# A nanobody against the molybdopterin synthase sulfur carrier subunit

An exposed strand offers backbone hydrogen bonds, but when acidic side chains surround it, a binder must also accommodate charges that are comfortable in water. That was the problem posed by this site on the bacterial molybdopterin synthase sulfur carrier subunit.

Target sequence: MTVKVNISYFAWLRERAGVETEQFETSAQTPAQLWTELDARHDFNTERRHLKVAVNDAFSSWDASLADGDRIVFIPPVSGG

Starting nanobody: DVQLVESGGGLVQAGGSLRLSCAASGFTISSNYMYWGRQAPGKGREWVSGINARRGRTAYASSVKGRFTISRDNAKNTLYLQMNNLKPEDTALYYCVKEPEGSGASRTYSFDDDYWGQGTQVTVSS

Folding the sequences together gives this model.
């Protein structure tokens, strides 16, 4: 099954993705699986242990279940690196 | 014109191996994010494995990690998927997939926006 989610990229993630937001169809079931796919796609080259993820305006577990229409934000470290 | 031709599928017993190939034309595979998708009967399309254009980094869906290996041969403009230790749940039509070029502040992505090959059937008997 696939879901369509709404992703916002900030800071250097935005630069590497080449887009600020995207509505993204995915077979991923969790934020962790989604990150794996997006990292390959955009070459973020960042392990998720260095990020936080928010789903629908609240910090989320990386293993939460994604639902159709979820709003997802990947939050990189503020100090850069 | 973008064209993607998959081959290498077949019938194999559980535990067996297959190597899928995708001959690409109309673009350079090393300059594009490429991936393998699959679709089992009566199910939605599933991302299986991708290979990044810039550094050629690879990634795998959790269901296939450790068993499947994506690779490319840039001289032949060909994408591969080595599938080992196949299981009945790997039975599907396997597709080589290229994203359209895109840019801008916002993007909508769907599997329907991509260039998909005709697919090659993989059937794993128990």
């Amino acid at each position: 099954m696939t879901v369509k989610v709404n992703i916002s990229y900030f800071a250097w993630l935005r630069e590497r993705a080449g887009v600020e937001t995207e509505q993204f169809e995915t077979s991923a079931q969790t934020p962790a699986q989604l990150w794996t796919e997006l990292d390959a796609r955009h070459d973020f080259n960042t392990e998720r242990r260095h990020l936080k993820v928010a789903v629908n305006d609240a910090f989320s577990s990386w293993d939460a279940s994604l639902a159709d229409g979820d709003r997802i934000v990947f939050i990189p470290p503020v100090s850069g690196g | 014109d973008v064209q993607l031709v998959e081959s290498g599928g077949g019938l194999v017993q559980a535990g067996g191996s297959l190597r899928l190939s995708c001959a690409a034309s109309g673009f350079t595979i090393s300059s594009n994010y490429m991936y393998w998708g699959r679709q089992a009967p009566g199910k939605g399309r599933e991302w299986v494995s991708g290979i990044n254009a810039r550094r050629g980094r690879t990634a795998y869906a959790s269901s296939v990690k450790g068993r499947f290996t994506i690779s490319r041969d840039n001289a032949k403009n060909t994408l591969y998927l080595q599938m080992n230790n196949l299981k009945p749940e790997d039975t599907a039509l396997y597709y080589c997939v290229k994203e359209p070029e895109g840019s801008g502040a916002s993007r909508t992505y769907s599997f329907d926006d991509d260039y998909w090959g005709q697919g090659t059937q993989v059937t794993v008997s128990s």

All structures and outcomes here were computed from models of the interface, not measured. Numbering runs sequentially along each chain, without an antibody scheme.

The binder's CDR3 initially lay along target residues Glu20 to Glu25, while CDR1 and CDR2 met the helix bearing Ala40 and Arg41 and the loop bearing Asp43. Each round mutated the parent, the best design so far, and mutations were carried forward only where stated.

## The strand and the neighbouring helix

Round 1 introduced N52K+R54Y+R107W. Binder Asn52 had hydrogen-bonded to the target's Ala40 backbone, Arg54 had no steady partner, and Arg107 had paired with the target strand and formed a salt bridge to its Glu22. As far as binding went, the set was predicted to be strongly detrimental. The variant could not be placed reliably, so no contacts explained why.

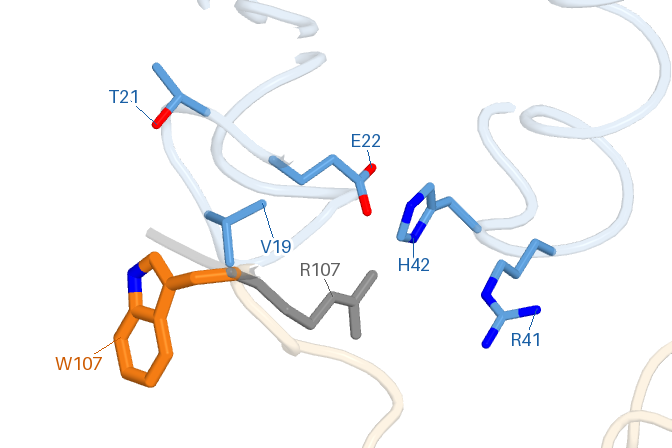
R107W near target Thr21, Glu22 and Arg41, with the old side chain gray, the new one orange and target residues blue. Here and below, any dashes link polar atoms that lie close in one sampled model; the description keeps to bonds found in a majority of the models.

Round 2 tried R55Y+R57N+Y109T. Both binder arginines had formed salt bridges to target Asp43, while Tyr109 had paired with the strand and rested against target Phe24 and Arg41. Carrying these mutations, the nanobody was predicted to be a far weaker binder than the parent. Its position was uncertain; threonine may have been too small to span strand and helix.

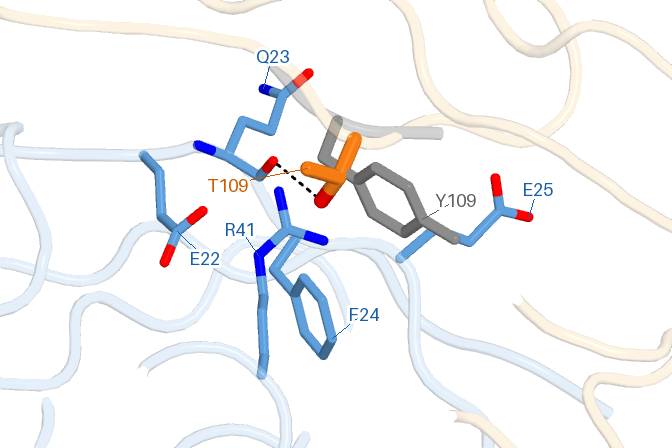
Y109T beside target Phe24, Glu25 and Arg41.

Round 3 combined Y33N+R55I+A105V. Binder Tyr33 had leaned on target Ala40 and Arg41, Arg55 had engaged target Asp43, and Ala105 had shared backbone hydrogen bonds with target Glu20 and Thr21. Under these mutations, computed affinity fell sharply. No dependable complex emerged, though losing both a ring and a salt bridge was a plausible cause.

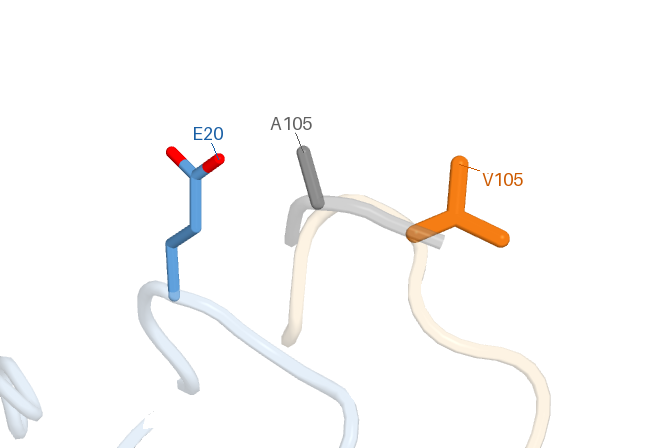
A105V near target Glu20, laid onto the parent's pose.

Round 4 made R55T+T108Y+F111N. Besides the binder's Arg55 bridge, this altered Thr108, which had touched target Gln23, and Phe111, which had covered target Thr2 and Glu25. Following these changes, the target was expected to be bound far worse than by the parent. The binding geometry was unresolved, and no single mutation could be blamed.

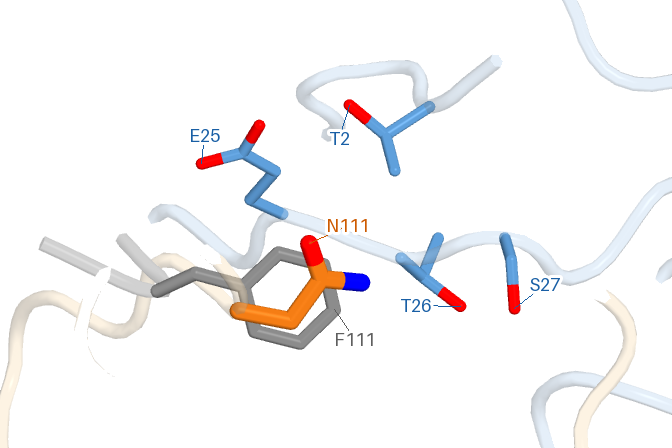
F111N near target Thr2, Glu25 and Ser27.

Round 5 tested Y33F+N52D+T108S. Binder Tyr33 had met the helix, Asn52 had contacted target Ala40 and Asp43, and Thr108 had touched target Gln23. For binding, the combination was predicted to be highly detrimental. No trustworthy arrangement resulted, but an aspartate beside target Asp43 might have been repelled.

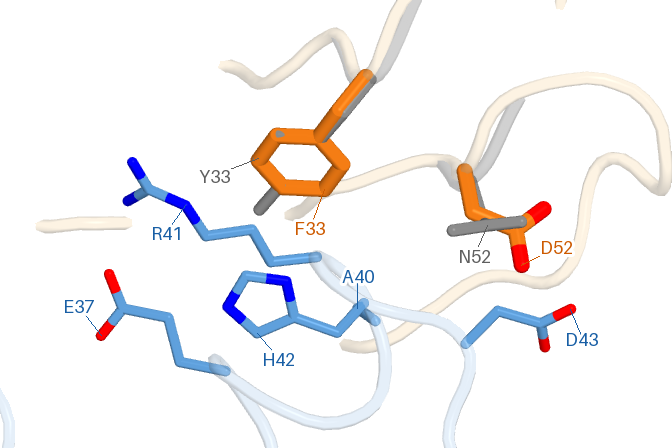
Y33F+N52D near target Ala40, Arg41 and Asp43, laid onto the parent's pose.

Round 6 introduced S106Y+T108I+S110N. Binder Ser106 and Ser110 had hydrogen-bonded to target Thr21 and Glu25 respectively, with Thr108 against target Gln23 between them. With these mutations, the nanobody was predicted to be a far stronger binder, and it became the parent.

Binder Tyr106 now lay against target Thr21 and Ile108 against target Gln23, while Asn110 only grazed the surface. Binder Arg107 exchanged its bridge to target Glu22 for a hydrogen bond to the target's Gly18 backbone. Alternate side chains of a strand share one face, and tyrosine and isoleucine both suit strands, so fuller packing on that face may have helped. No mutation was tested alone.

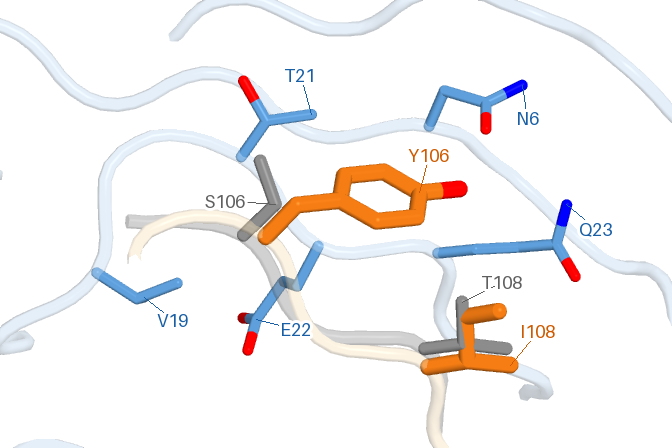
S106Y+T108I beside target Thr21 and Gln23.

## The acidic patches at Asp43 and Glu20

Round 7 tried R55K+R57H. Both binder arginines had bridged to target Asp43, and Arg57 had also reached target Asp39 and Asn45. Under this pair, modelled affinity dropped steeply. Binder Lys55 scarcely reached target Asp43, and His57 rested on target Asp39 and Ala40 without salt bridges. Lysine keeps the charge but lacks arginine's reach and forked hydrogen-bonding group, which may have mattered.

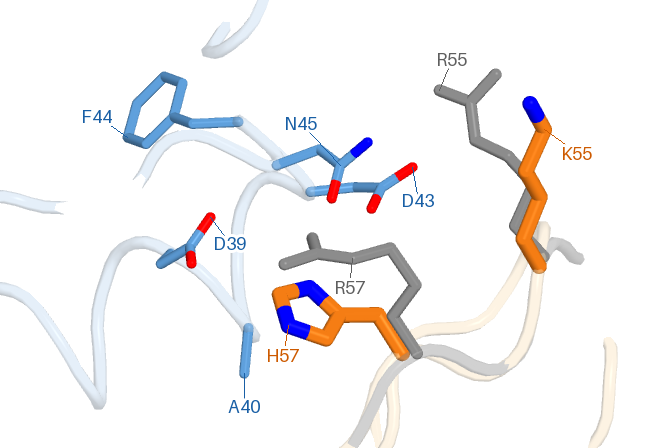
R55K+R57H near target Asp39, Asp43 and Asn45.

Round 8 made R54G+R57N. Binder Arg54 had made no lasting contact, whereas Arg57 had held target Asp39, Asp43 and Asn45. Following these mutations, the target was predicted to be bound far worse than by the parent. The model did not settle on a placement. Glycine may have loosened CDR2, but the two effects could not be separated.

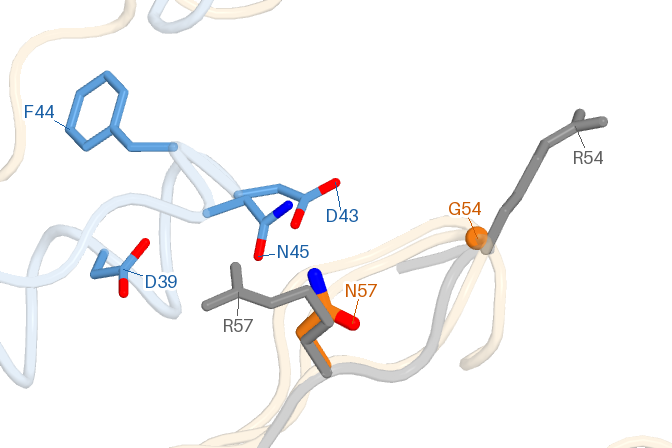
R54G+R57N with target Asp39, Asp43 and Asn45, laid onto the parent's pose.

Round 9 combined A105R+N110S. Binder Ala105 had paired with the backbone of target Glu20 and Thr21, and Asn110 had brushed target Lys4, Gln23 and Glu25. As far as predicted binding went, the pair was detrimental. Binder Arg105 gained a salt bridge to target Glu20, and Ser110 a hydrogen bond to target Glu25. However, binder Arg107 lost its bond to target Gly18, perhaps reflecting a shift that outweighed those gains.

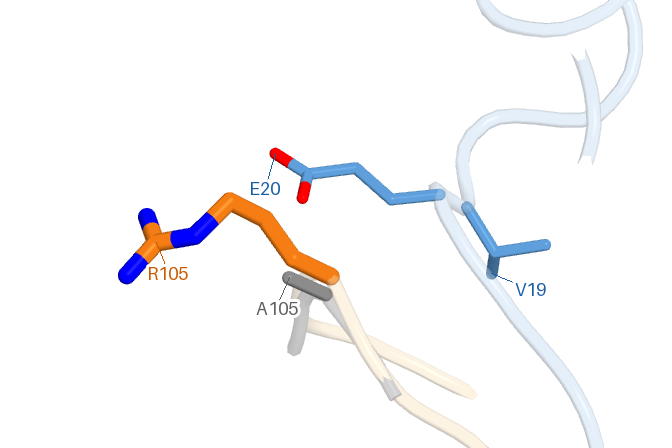
A105R beside target Val19 and Glu20.

## The helix end and the flanks of the strand

Round 10 tested Y33F+N52V+F111V. Binder Tyr33 had rested on target Ala40 and Arg41, Asn52 had hydrogen-bonded to their backbone, and Phe111 had covered target Thr2 and Glu25. Carrying this set, the nanobody was expected to be a weaker binder than the parent. Binder Phe33 kept its packing, but Val52 could not supply the hydrogen bonds and Val111 no longer reached target Thr2. Those losses probably outweighed contacts gained elsewhere.

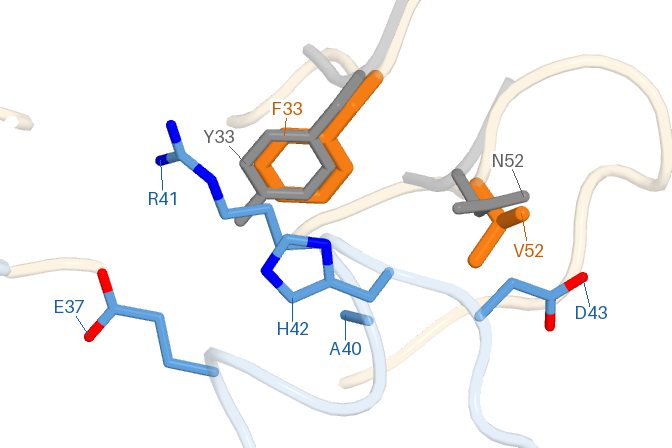
Y33F+N52V near target Ala40, Arg41 and Asp43.

Round 11 introduced A105S+I108Y+F111Y. Binder Ala105 had paired with target Glu20 and Thr21, Ile108 had met target Gln23, and Phe111 had lain over target Thr2 and Glu25. Under these mutations, predicted affinity moved far downward. Both tyrosines kept the old contacts, but binder Ser105 lost its backbone pairing and Arg107 its bonds to target Gly18 and Thr21. One end of the paired strand seemed to have peeled away.

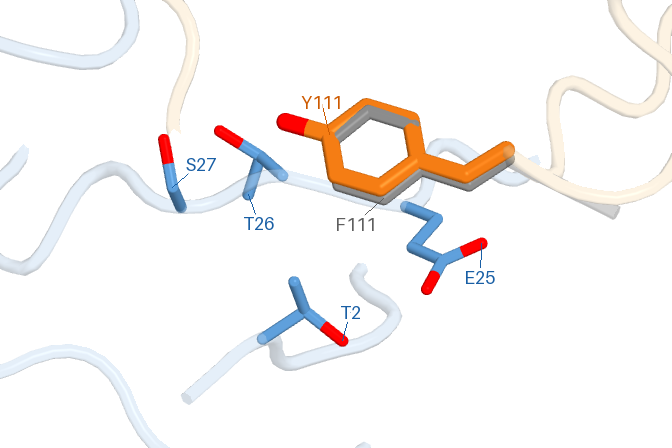
F111Y near target Thr2, Glu25 and Ser27.

Round 12 made N52R+R57T+R107M. Binder Asn52 had bonded to the helix backbone, Arg57 to target Asp39, Asp43 and Asn45, and Arg107 to target Gly18, Thr21 and Gln23. Afterward, the target was expected to be bound much worse than by the parent. No credible docking emerged; possibly arginine crowded the helix end, or methionine could not replace a polar contact.

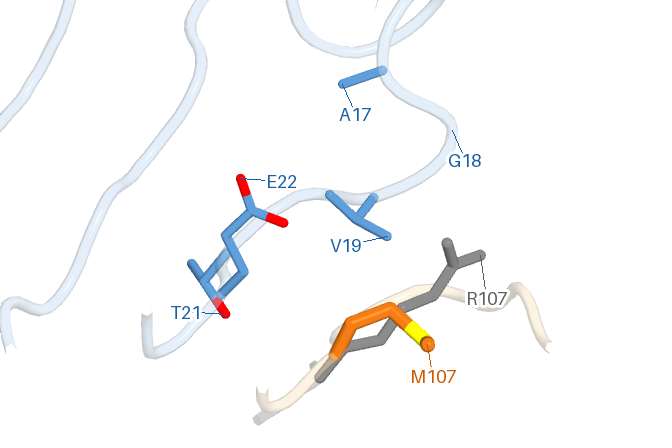
R107M near target Gly18, Val19 and Glu22.

Round 13 tried S31D+A105K+D114N. Binder Ser31 and Asp114 had lacked steady target contacts, while Ala105 had paired with target Glu20 and Thr21. For binding, the set was predicted to be beneficial, and it was carried forward.

Binder Lys105 kept the backbone pairing and added a salt bridge to target Glu20, and binder Asn110 gained a hydrogen bond to target Lys4. Unlike in round 9, the bond to target Gly18 survived. Adding a charge pair without that loss may have helped, although binder Asp31 and Asn114, still without steady partners, could have contributed indirectly.

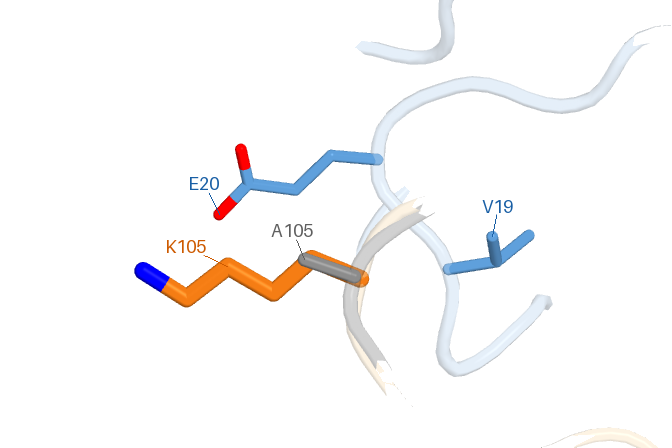
A105K beside target Val19 and Glu20.

## CDR2 and the surrounding contacts

Round 14 combined Y33R+A59E+K105F. Binder Tyr33 had leaned on target Ala40 and Arg41, Ala59 had skimmed target Thr36 and Ala40, and Lys105 had bridged to target Glu20. With these mutations, the nanobody was predicted to be a much weaker binder than the parent. Its orientation was unreliable, but an arginine facing target Arg41 and the loss of lysine's charge were plausible costs.

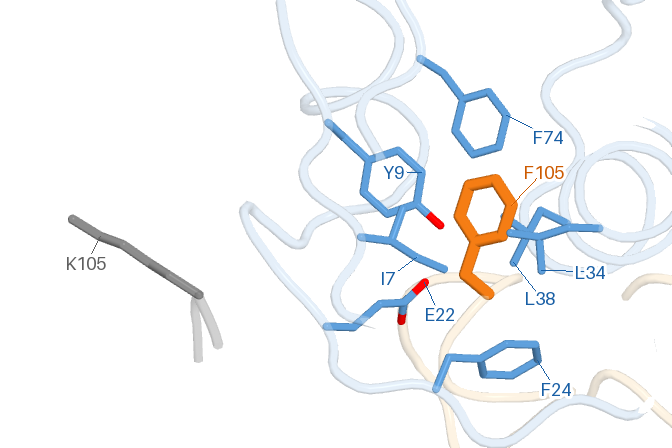
K105F laid onto the parent's pose, with target residues including Tyr9, Glu22 and Phe24.

Round 15 tested R55Y+F111N+D112H. Binder Arg55 had bridged to target Asp43, Phe111 had covered target Thr2 and Glu25, and Asp112 had just reached that glutamate. Under this set, computed affinity fell a long way. Binder Tyr55 only grazed target Asp43, His112 had no stable partner, and Asn111 gained a hydrogen bond to target Glu25 but left Thr2. Packing around target Arg41 also thinned. The new bond apparently could not repay these losses.

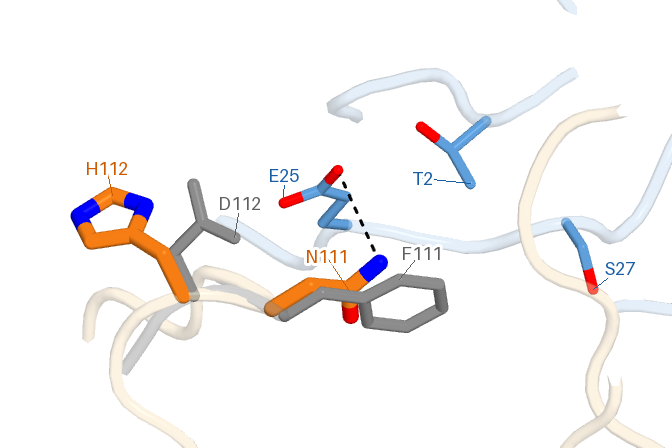
F111N+D112H near target Thr2, Glu25 and Ser27.

Round 16 introduced I29F+R57N. Binder Ile29 had made no persistent contact, while Arg57 had engaged target Asp39, Asp43 and Asn45. Following this pair, the target was predicted to be bound better, and the variant became the parent.

Binder Asn57 hydrogen-bonded to the target's Asp39 backbone, Asn52 gained a bond to the target's Arg41 backbone, and Phe29 found no steady partner. A closer fit at the helix end may have offset the lost salt bridges. R57N had also appeared in rounds 2 and 8, so the outcome probably depended on the accompanying mutations or the parent.

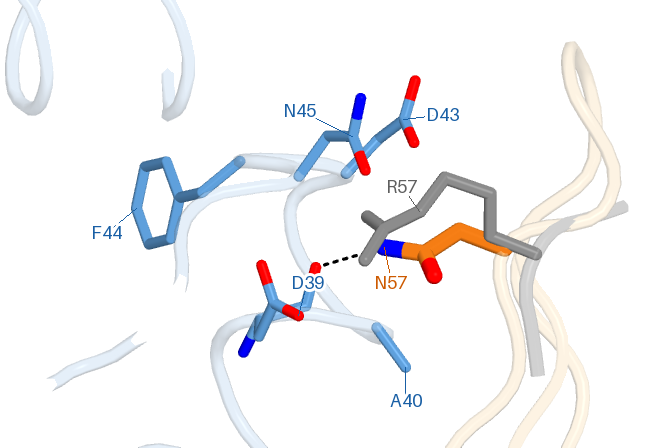
R57N near target Asp39, Ala40 and Asp43.

Round 17 made G50V+A59T+R107H. Binder Gly50 had sat just within reach of target Ala40, Ala59 had touched target Thr36, and Arg107 had contacted target Gly18, Val19 and the strand. As far as binding went, the set was computed to be severely detrimental. The complex was poorly defined; added bulk near the helix or histidine's shorter reach could have been responsible.

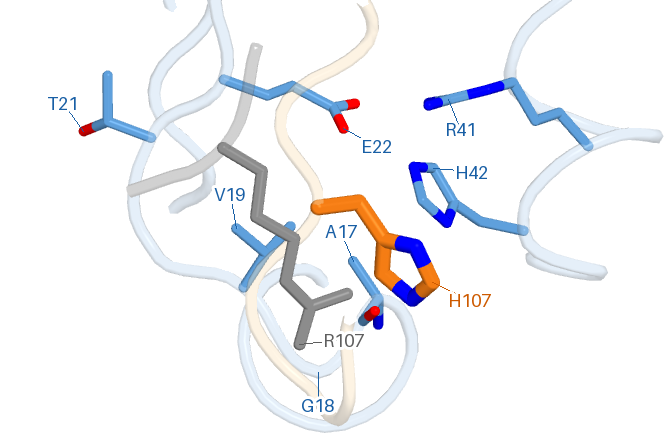
R107H near target Gly18, Val19 and Glu22, laid onto the parent's pose.

## The interface as a whole

The best design came from round 16 and was predicted to bind far better than the start, with a confidently modelled interface. It carried I29F+S31D+R57N+A105K+S106Y+T108I+S110N+D114N.

Final sequence: DVQLVESGGGLVQAGGSLRLSCAASGFTFSDNYMYWGRQAPGKGREWVSGINARRGNTAYASSVKGRFTISRDNAKNTLYLQMNNLKPEDTALYYCVKEPEGSGKYRIYNFDDNYWGQGTQVTVSS

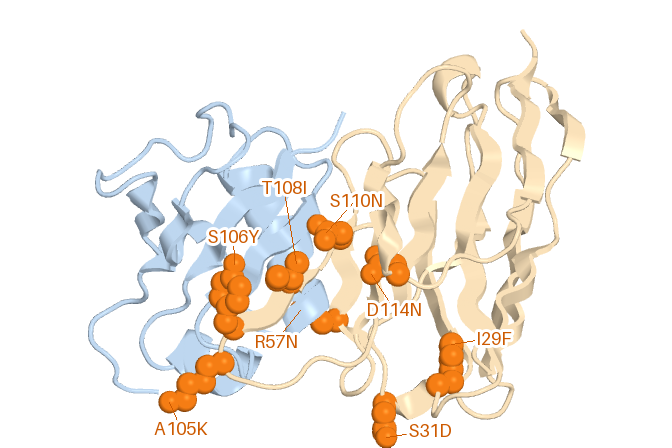
The final complex, with the target pale blue, the binder pale orange and side chains that differ from the start as orange spheres.

The predictions favored a CDR3 whose backbone, at positions 105, 107, 109 and 111, bonded along target Glu20 to Glu25. The preferred binder side chains were lysine at 105 for target Glu20, tyrosine at 106 and isoleucine at 108 over the strand, and arginine at 107 reaching target Gly18. Aromatic rings suited binder position 109, against target Phe24 and Arg41, and position 111, against target Thr2 and Glu25.

Around the helix, they favored binder Tyr33 and Glu99 against target Arg41, binder Arg55 bridging to target Asp43, and asparagines at 52 and, in the final context, 57 bonding to the target backbone. The binder's framework Trp47 also contacted this helix but, like Glu99, was never varied.

The predictions disfavored every combination that replaced binder Tyr33, Asn52, Arg55, Arg107, Tyr109 or Phe111, although grouped mutations left individual contributions uncertain. They also argued against placing like charges beside target Arg41 or Asp43, and against gaining a side-chain contact at the expense of hydrogen bonds to the target backbone.